# Nanobody variants against a Rhodobacterales DUF6455 domain-containing protein

Target sequence: MGIFSKVFNSSDLVSGMARRLGADIASDLLENPDMNATNMRSLVIRCAACRDQEGCAALQQGRAHLDHAPDYCMNKDYLEHLARG

Starting nanobody, numbered sequentially: EVQLVESGGGLVQPGGSLTLSCAASGFTFSIYSMAWYRQAPGKKRELVAGILFIDGTTYADSVKGRFTISRDNAKNSVYLQMNSLRAEDTAVYYCAAGLTLSMRNESEFNYWGQGTLVTVSS

Modelled complex:
Amino acid sequence: MGIFSKVFNSSDLVSGMARRLGADIASDLLENPDMNATNMRSLVIRCAACRDQEGCAALQQGRAHLDHAPDYCMNKDYLEHLARG
Amino acid sequence: EVQLVESGGGLVQPGGSLTLSCAASGFTFSIYSMAWYRQAPGKKRELVAGILFIDGTTYADSVKGRFTISRDNAKNSVYLQMNSLRAEDTAVYYCAAGLTLSMRNESEFNYWGQGTLVTVSS
């Protein structure tokens, strides 16, 4: 496979960032399934528009925990709010 | 009680096709991401294909272009269409479900079926 076979999946990046911030997607989905499934779709769409998915992936590989999402993250406010609970 | 029940496995010649089905019950299907994993004897279980509750899909490189995952939320079912089958596709195929946006981390999948055997041989 060539270098193009390593294209990032936006859903994996959202999931990975949520985990590192302590934002519990599974519990959120269980509390309000229809609304929060719609919100999760929006997170993936916004992540697909991110200017630095490579940097996000590299940051996640290097860190198991983050206090804050990077400033370029299109989902920073949502995920940090979910993490605070 | 949560159940995932696979069907459609069997014996097929190289170049042939099979459709696997997985019927789900006991949970709100529409918010679970679904995946097909497979395990050949003596090998680690590996992702074959996944489909998010938001309908994004992923495939293992070895099956891209030959396999297609789909889901039908009205029937609480996920499917794997397998075309151009090869001997190396021989494995037990498992249906899995998880409340996750990640399809590549096996530990994110909470529920697993019993598996259905697919054998590809001449």

All structures and effects on binding here were computed rather than measured, and are best read as plausible estimates.

## F53→G + S102→K

This mutant was predicted to strongly destabilize the complex relative to the starting nanobody, the first template. In CDR2, F53 had rested against target L29, A37 and M40, while S102 in CDR3 had hydrogen-bonded to target D12. Glycine probably emptied a hydrophobic patch, and lysine may have been too long to replace serine.

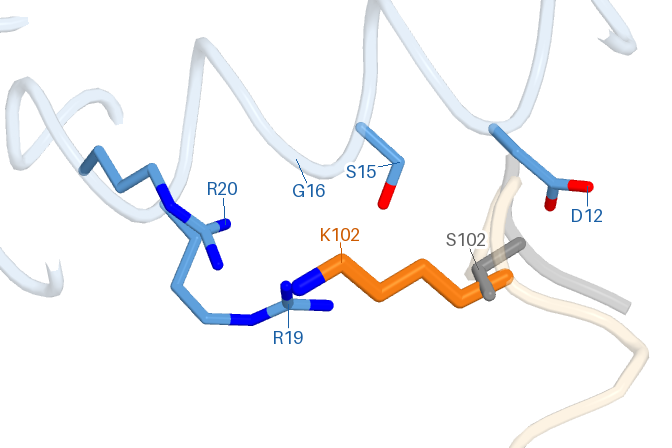
S102→K overlaid on the template's pose, with the old side chain gray, the new one orange, and target D12, S15, R19 and their neighbors blue. Dashes in these pictures mark polar contacts in a single prediction; the description keeps to bonds found in a majority of the models.

## F53→N + E108→W

These swaps were computed to be highly unfavorable. Asparagine replaced the nonpolar ring with a small amide, and tryptophan could not keep the salt bridge from binder E108 to target R19. No reliable binding pose emerged, and either loss could have been responsible.

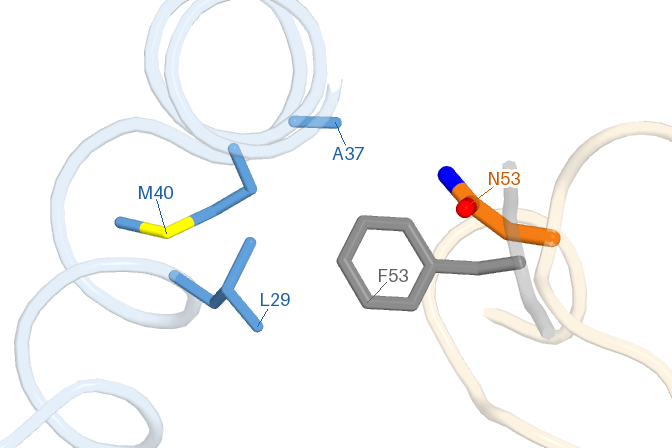
F53→N overlaid on the template's pose, near target L29, A37 and M40.

## L101→Q + E108→D

The pair was predicted to destabilize the complex severely. Binder L101 had touched target S11, V14, M40 and V44, with a backbone hydrogen bond to S11. Glutamine was plausibly too polar for that mostly hydrophobic site, while aspartate kept the charge at 108 on a shorter side chain.

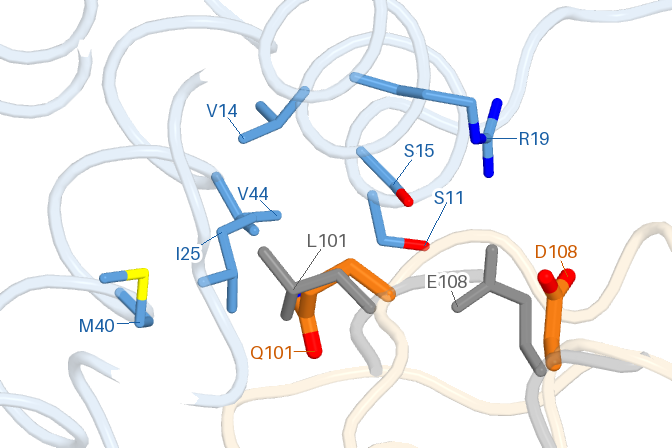
L101→Q + E108→D on the template's pose, with target S11, V14, R19, M40 and V44.

## I54→W

Tryptophan here was computed to be unfavorable. Binder I54 had lain against target R41 and V44. The larger ring may have fitted poorly on that helical surface, although the mutant could not be placed with confidence.

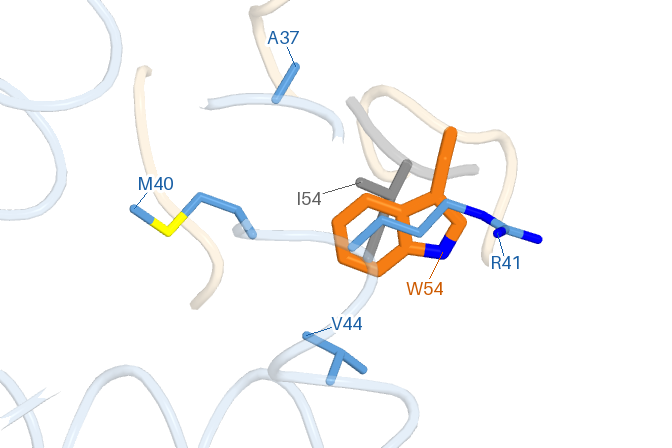
I54→W beside target A37, M40, R41 and V44.

## M103→H + E108→Q

Together, these swaps were predicted to greatly destabilize the complex. Binder M103 had only grazed target N9 and D12, whereas E108 had paired with target R19. Removing that negative charge offered the simpler explanation, but a cost from histidine could not be excluded.

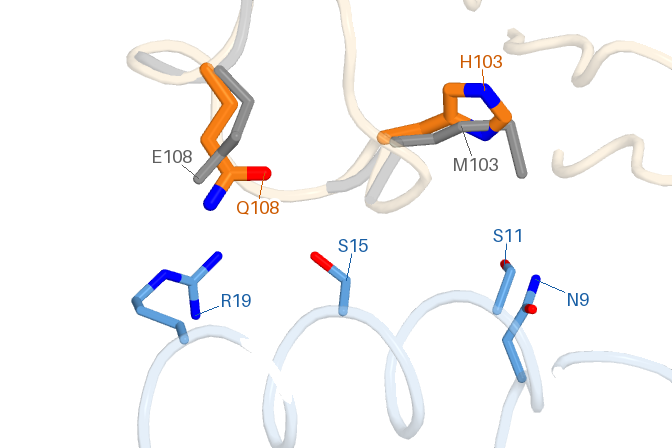
M103→H + E108→Q on the template's pose, with target N9, S11, S15 and R19.

## E108→D

On its own, this swap was predicted to stabilize the complex, and the mutant became the template. D108 kept the salt bridge to target R19. Elsewhere, binder L52 and T58 gained contact with target F8, and binder I54 with target V7, while L101 lost contact with target V14 and V44. The shorter acid may have let the partners settle differently. The result also implicated glutamine in the outcome of L101→Q + E108→D.

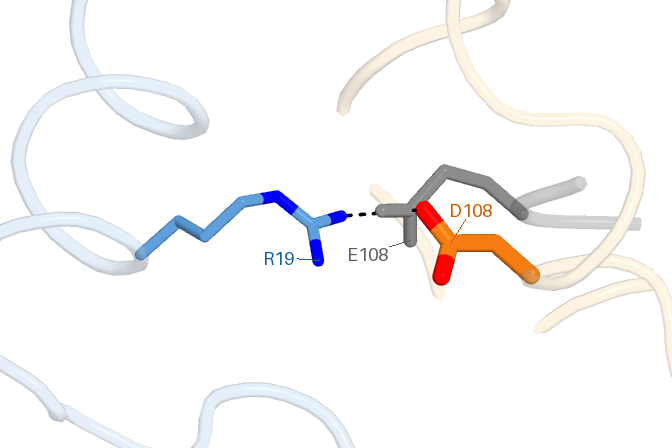
E108→D beside target R19.

## F53→L + R104→Y

This combination was computed to be very unfavorable. Leucine remained hydrophobic but offered less surface than phenylalanine to target L29, A37 and M40. Tyrosine removed the charge with which binder R104 had formed a salt bridge to target D12. Either change could have mattered.

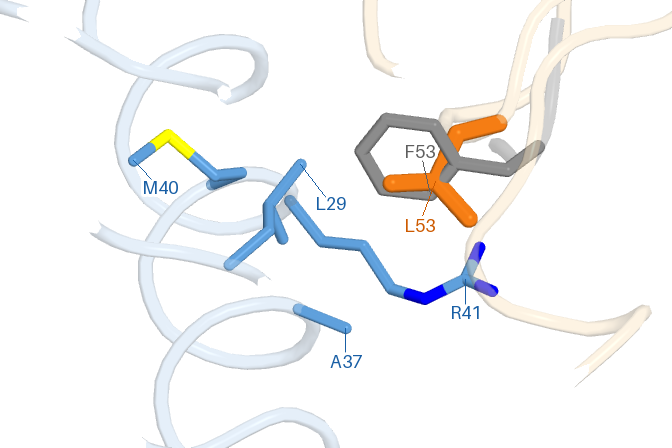
F53→L on the template's pose, with target L29, A37, M40 and R41.

## S102→T + R104→G

The mutant was predicted to sharply destabilize the complex. Both original residues had engaged target D12. Glycine abolished the salt bridge and may have loosened CDR3, while threonine kept a hydroxyl but added a methyl group that could have hindered the hydrogen bond.

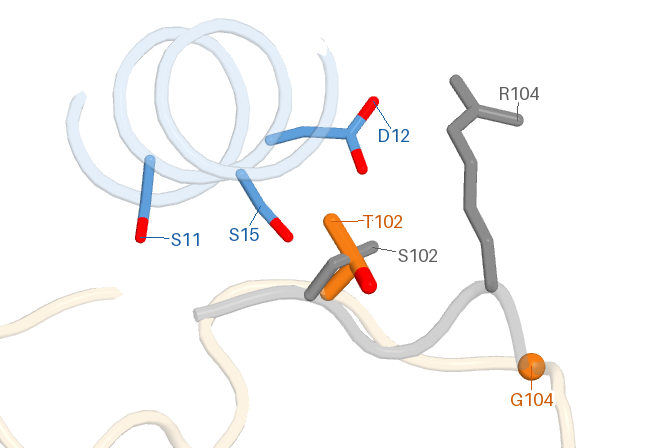
S102→T + R104→G on the template's pose, with target S11, D12 and S15.

## I31→E + L99→F

These swaps were computed to be strongly unfavorable. I31 in CDR1 had contacted target L29 and P33, and L99 in CDR3 had covered target A26, L29 and L30. This nonpolar patch may have been ill suited to a charge, a bulkier ring, or both.

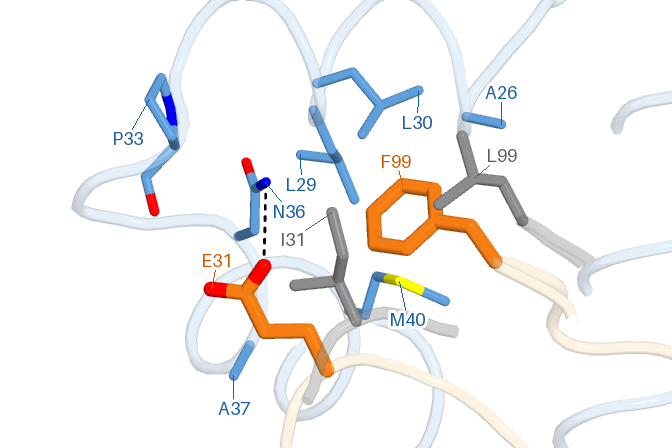
I31→E + L99→F near target A26, L29, L30 and P33.

## D55→W + T57→V

The pair was predicted to destabilize the complex. Binder D55 had leaned on target F4, whereas W55 only brushed target V7 and R41. Valine lost the faint contacts of T57 with target F4, S5 and F8. The added hydrophobic surface apparently found little to cover.

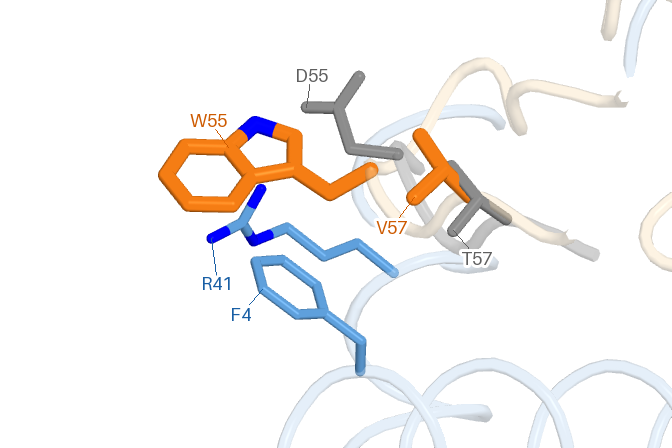
D55→W + T57→V with target F4 and R41.

## D55→E + T58→D

This mutant was computed to be favorable and became the template. Neither new residue held a lasting contact, although their predecessors had touched target F4 and F8. Binder L52 and M103 also lost target F8, and I54 lost target V7, while L101 regained target V44. These shifts did not clearly explain the gain, and neither swap could be credited alone.

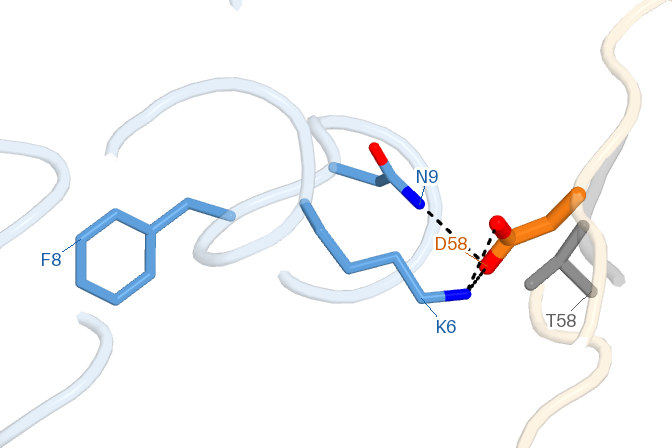
T58→D near target K6, F8 and N9.

## E55→D + R104→K

The two swaps were predicted to stabilize the complex, and both were carried forward. The restored D55, like E55, had no persistent partner. K104 retained arginine's salt bridge to target D12 and also packed against that residue, while binder L101 lost target V44 again. A closer fit at D12 was a possible cause, though this pair did not isolate it.

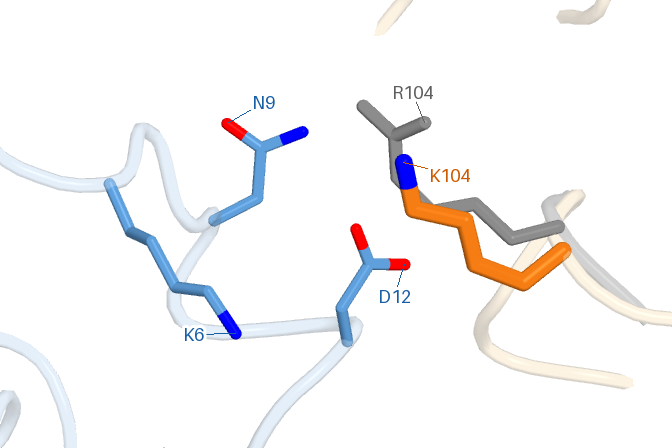
R104→K with target K6, N9 and D12.

## I31→M + K104→N

This pairing was computed to be highly unfavorable. Neutral asparagine could not reproduce lysine's salt bridge to target D12. Methionine preserved the nonpolar character facing target L29 and P33, but its flexible, unbranched chain may also have carried a cost.

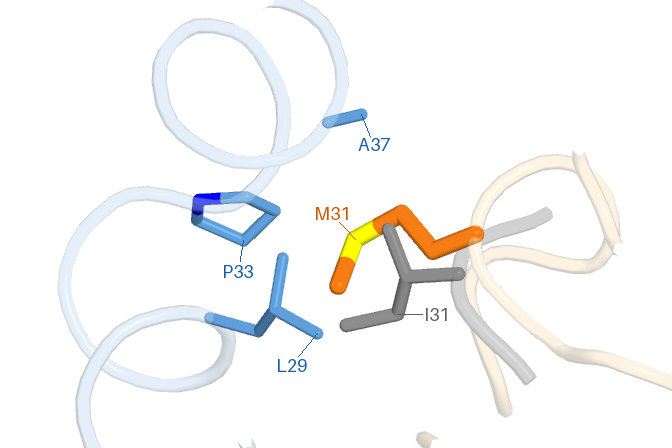
I31→M beside target L29, P33 and A37.

## F53→T + S102→M

These swaps were predicted to destabilize the complex greatly. Threonine was probably too small to span target L29, A37 and M40, and methionine had no hydroxyl for target D12. As with F53→G + S102→K, two contact sites changed at once, so their shares remained unknown.

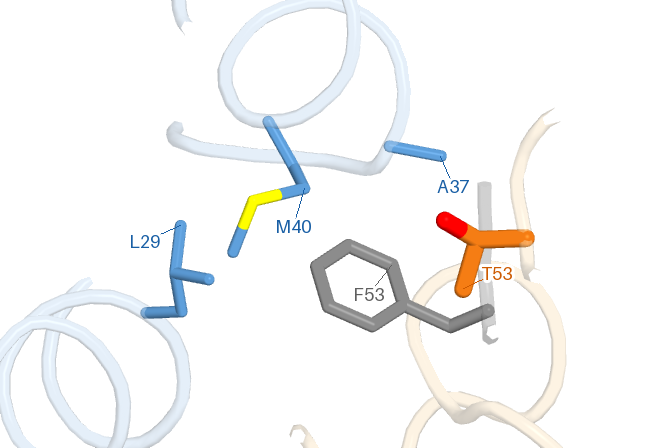
F53→T beside target L29, A37 and M40.

## K104→R

Returning to arginine was computed to be unfavorable, so the template kept lysine. The salt bridge to target D12 survived, but the additional packing against it disappeared. This single swap isolated a predicted preference for lysine, suggesting that shape mattered along with charge.

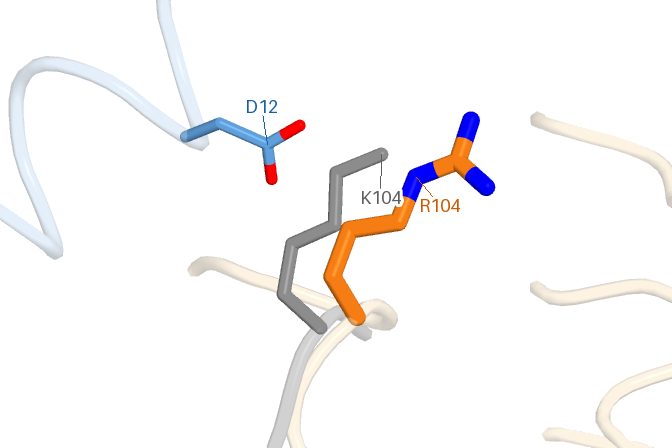
K104→R beside target D12.

## L52→K + L99→H

The mutant was predicted to severely destabilize the complex. Binder L52 had only skimmed target S11, whereas L99 had sat against target A26, L29 and L30. Polar histidine probably matched that patch poorly, and lysine may have brought an unpaired charge near the interface.

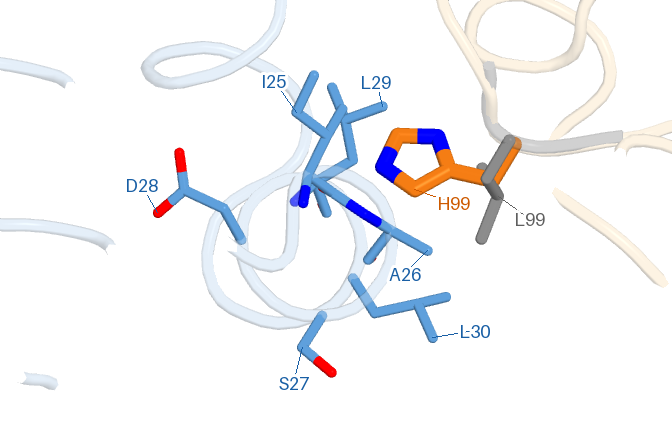
L99→H on the template's pose, near target A26, L29 and L30.

## I31→E + S102→H

Together these were computed to be very unfavorable. Glutamate again replaced a hydrophobic partner of target L29 and P33, while histidine may have been too bulky to copy serine's hydrogen bond to target D12. Neither swap was tested alone.

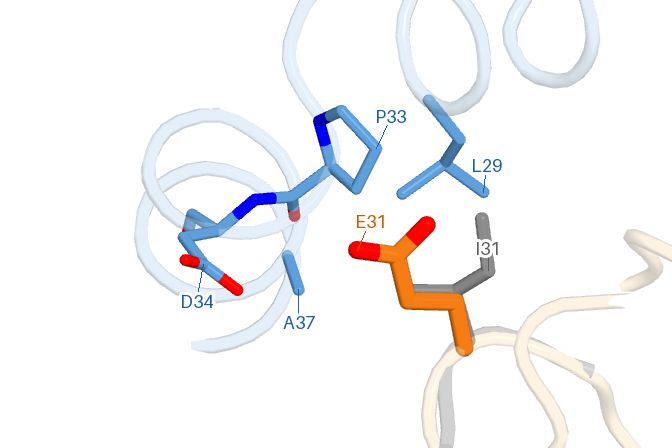
I31→E on the template's pose, with target L29, P33, D34 and A37.

## Y32→I + D58→H

This pair was predicted to strongly destabilize the complex. Binder Y32 had made only glancing contact with target L30, and D58 had no steady partner, so the contacts did not explain the result. An effect on loop shape or overall charge was possible.

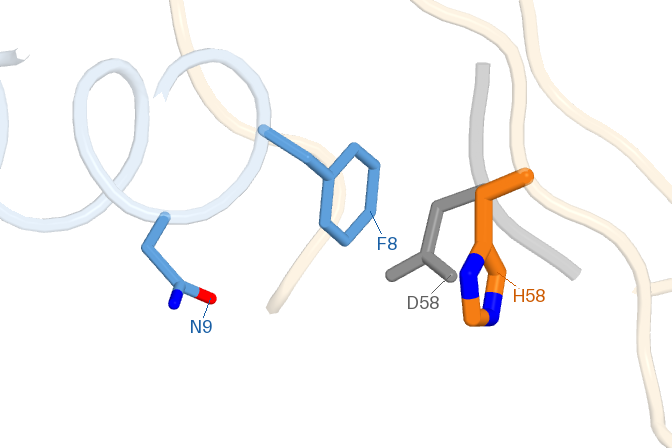
D58→H near target F8 and N9.

## The resulting design: T58→D + R104→K + E108→D

The best design was the template left by E55→D + R104→K. It was computed to be far more favorable than the start, with moderate confidence in its predicted interface.

Final nanobody: EVQLVESGGGLVQPGGSLTLSCAASGFTFSIYSMAWYRQAPGKKRELVAGILFIDGTDYADSVKGRFTISRDNAKNSVYLQMNSLRAEDTAVYYCAAGLTLSMKNESDFNYWGQGTLVTVSS

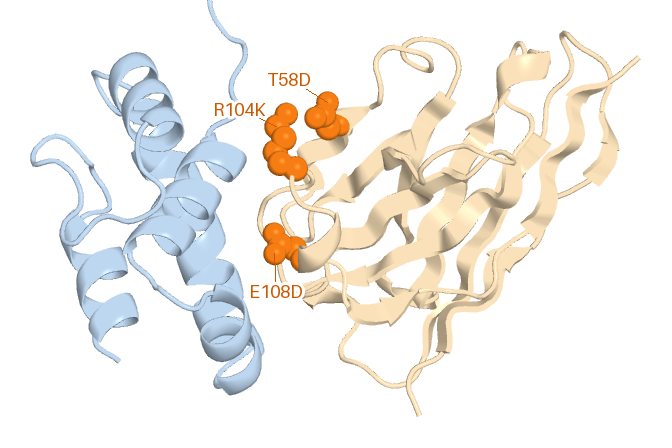
The final complex, with the target pale blue, the binder pale orange, and the side chains changed by T58→D + R104→K + E108→D as orange spheres.

## What the predictions favored

The predictions favored a hydrophobic surface laid across the target's helices. Binder I31 and L99 supplied aliphatic side chains around target L29, and F53 set an aromatic ring against target L29, A37 and M40. Binder I54 met target R41 and V44, while L101 covered target V14 and M40 and hydrogen-bonded through its backbone to target S11.

Beside that surface, the preferred polar residues matched the target in size as well as charge. Target R19 was best served by an acid at binder 108, aspartate over glutamate. Target D12 paired with a small hydroxyl at binder 102 and a positive charge at 104, lysine over arginine. Binder D58 was retained without a clear role of its own.

The predictions argued most directly against tryptophan at binder 54 and glutamine at 101. More tentatively, since the evidence came from paired swaps, they discouraged shrinking F53, enlarging S102, putting polar or larger residues at 31 and 99, and removing the charge at 104 or 108.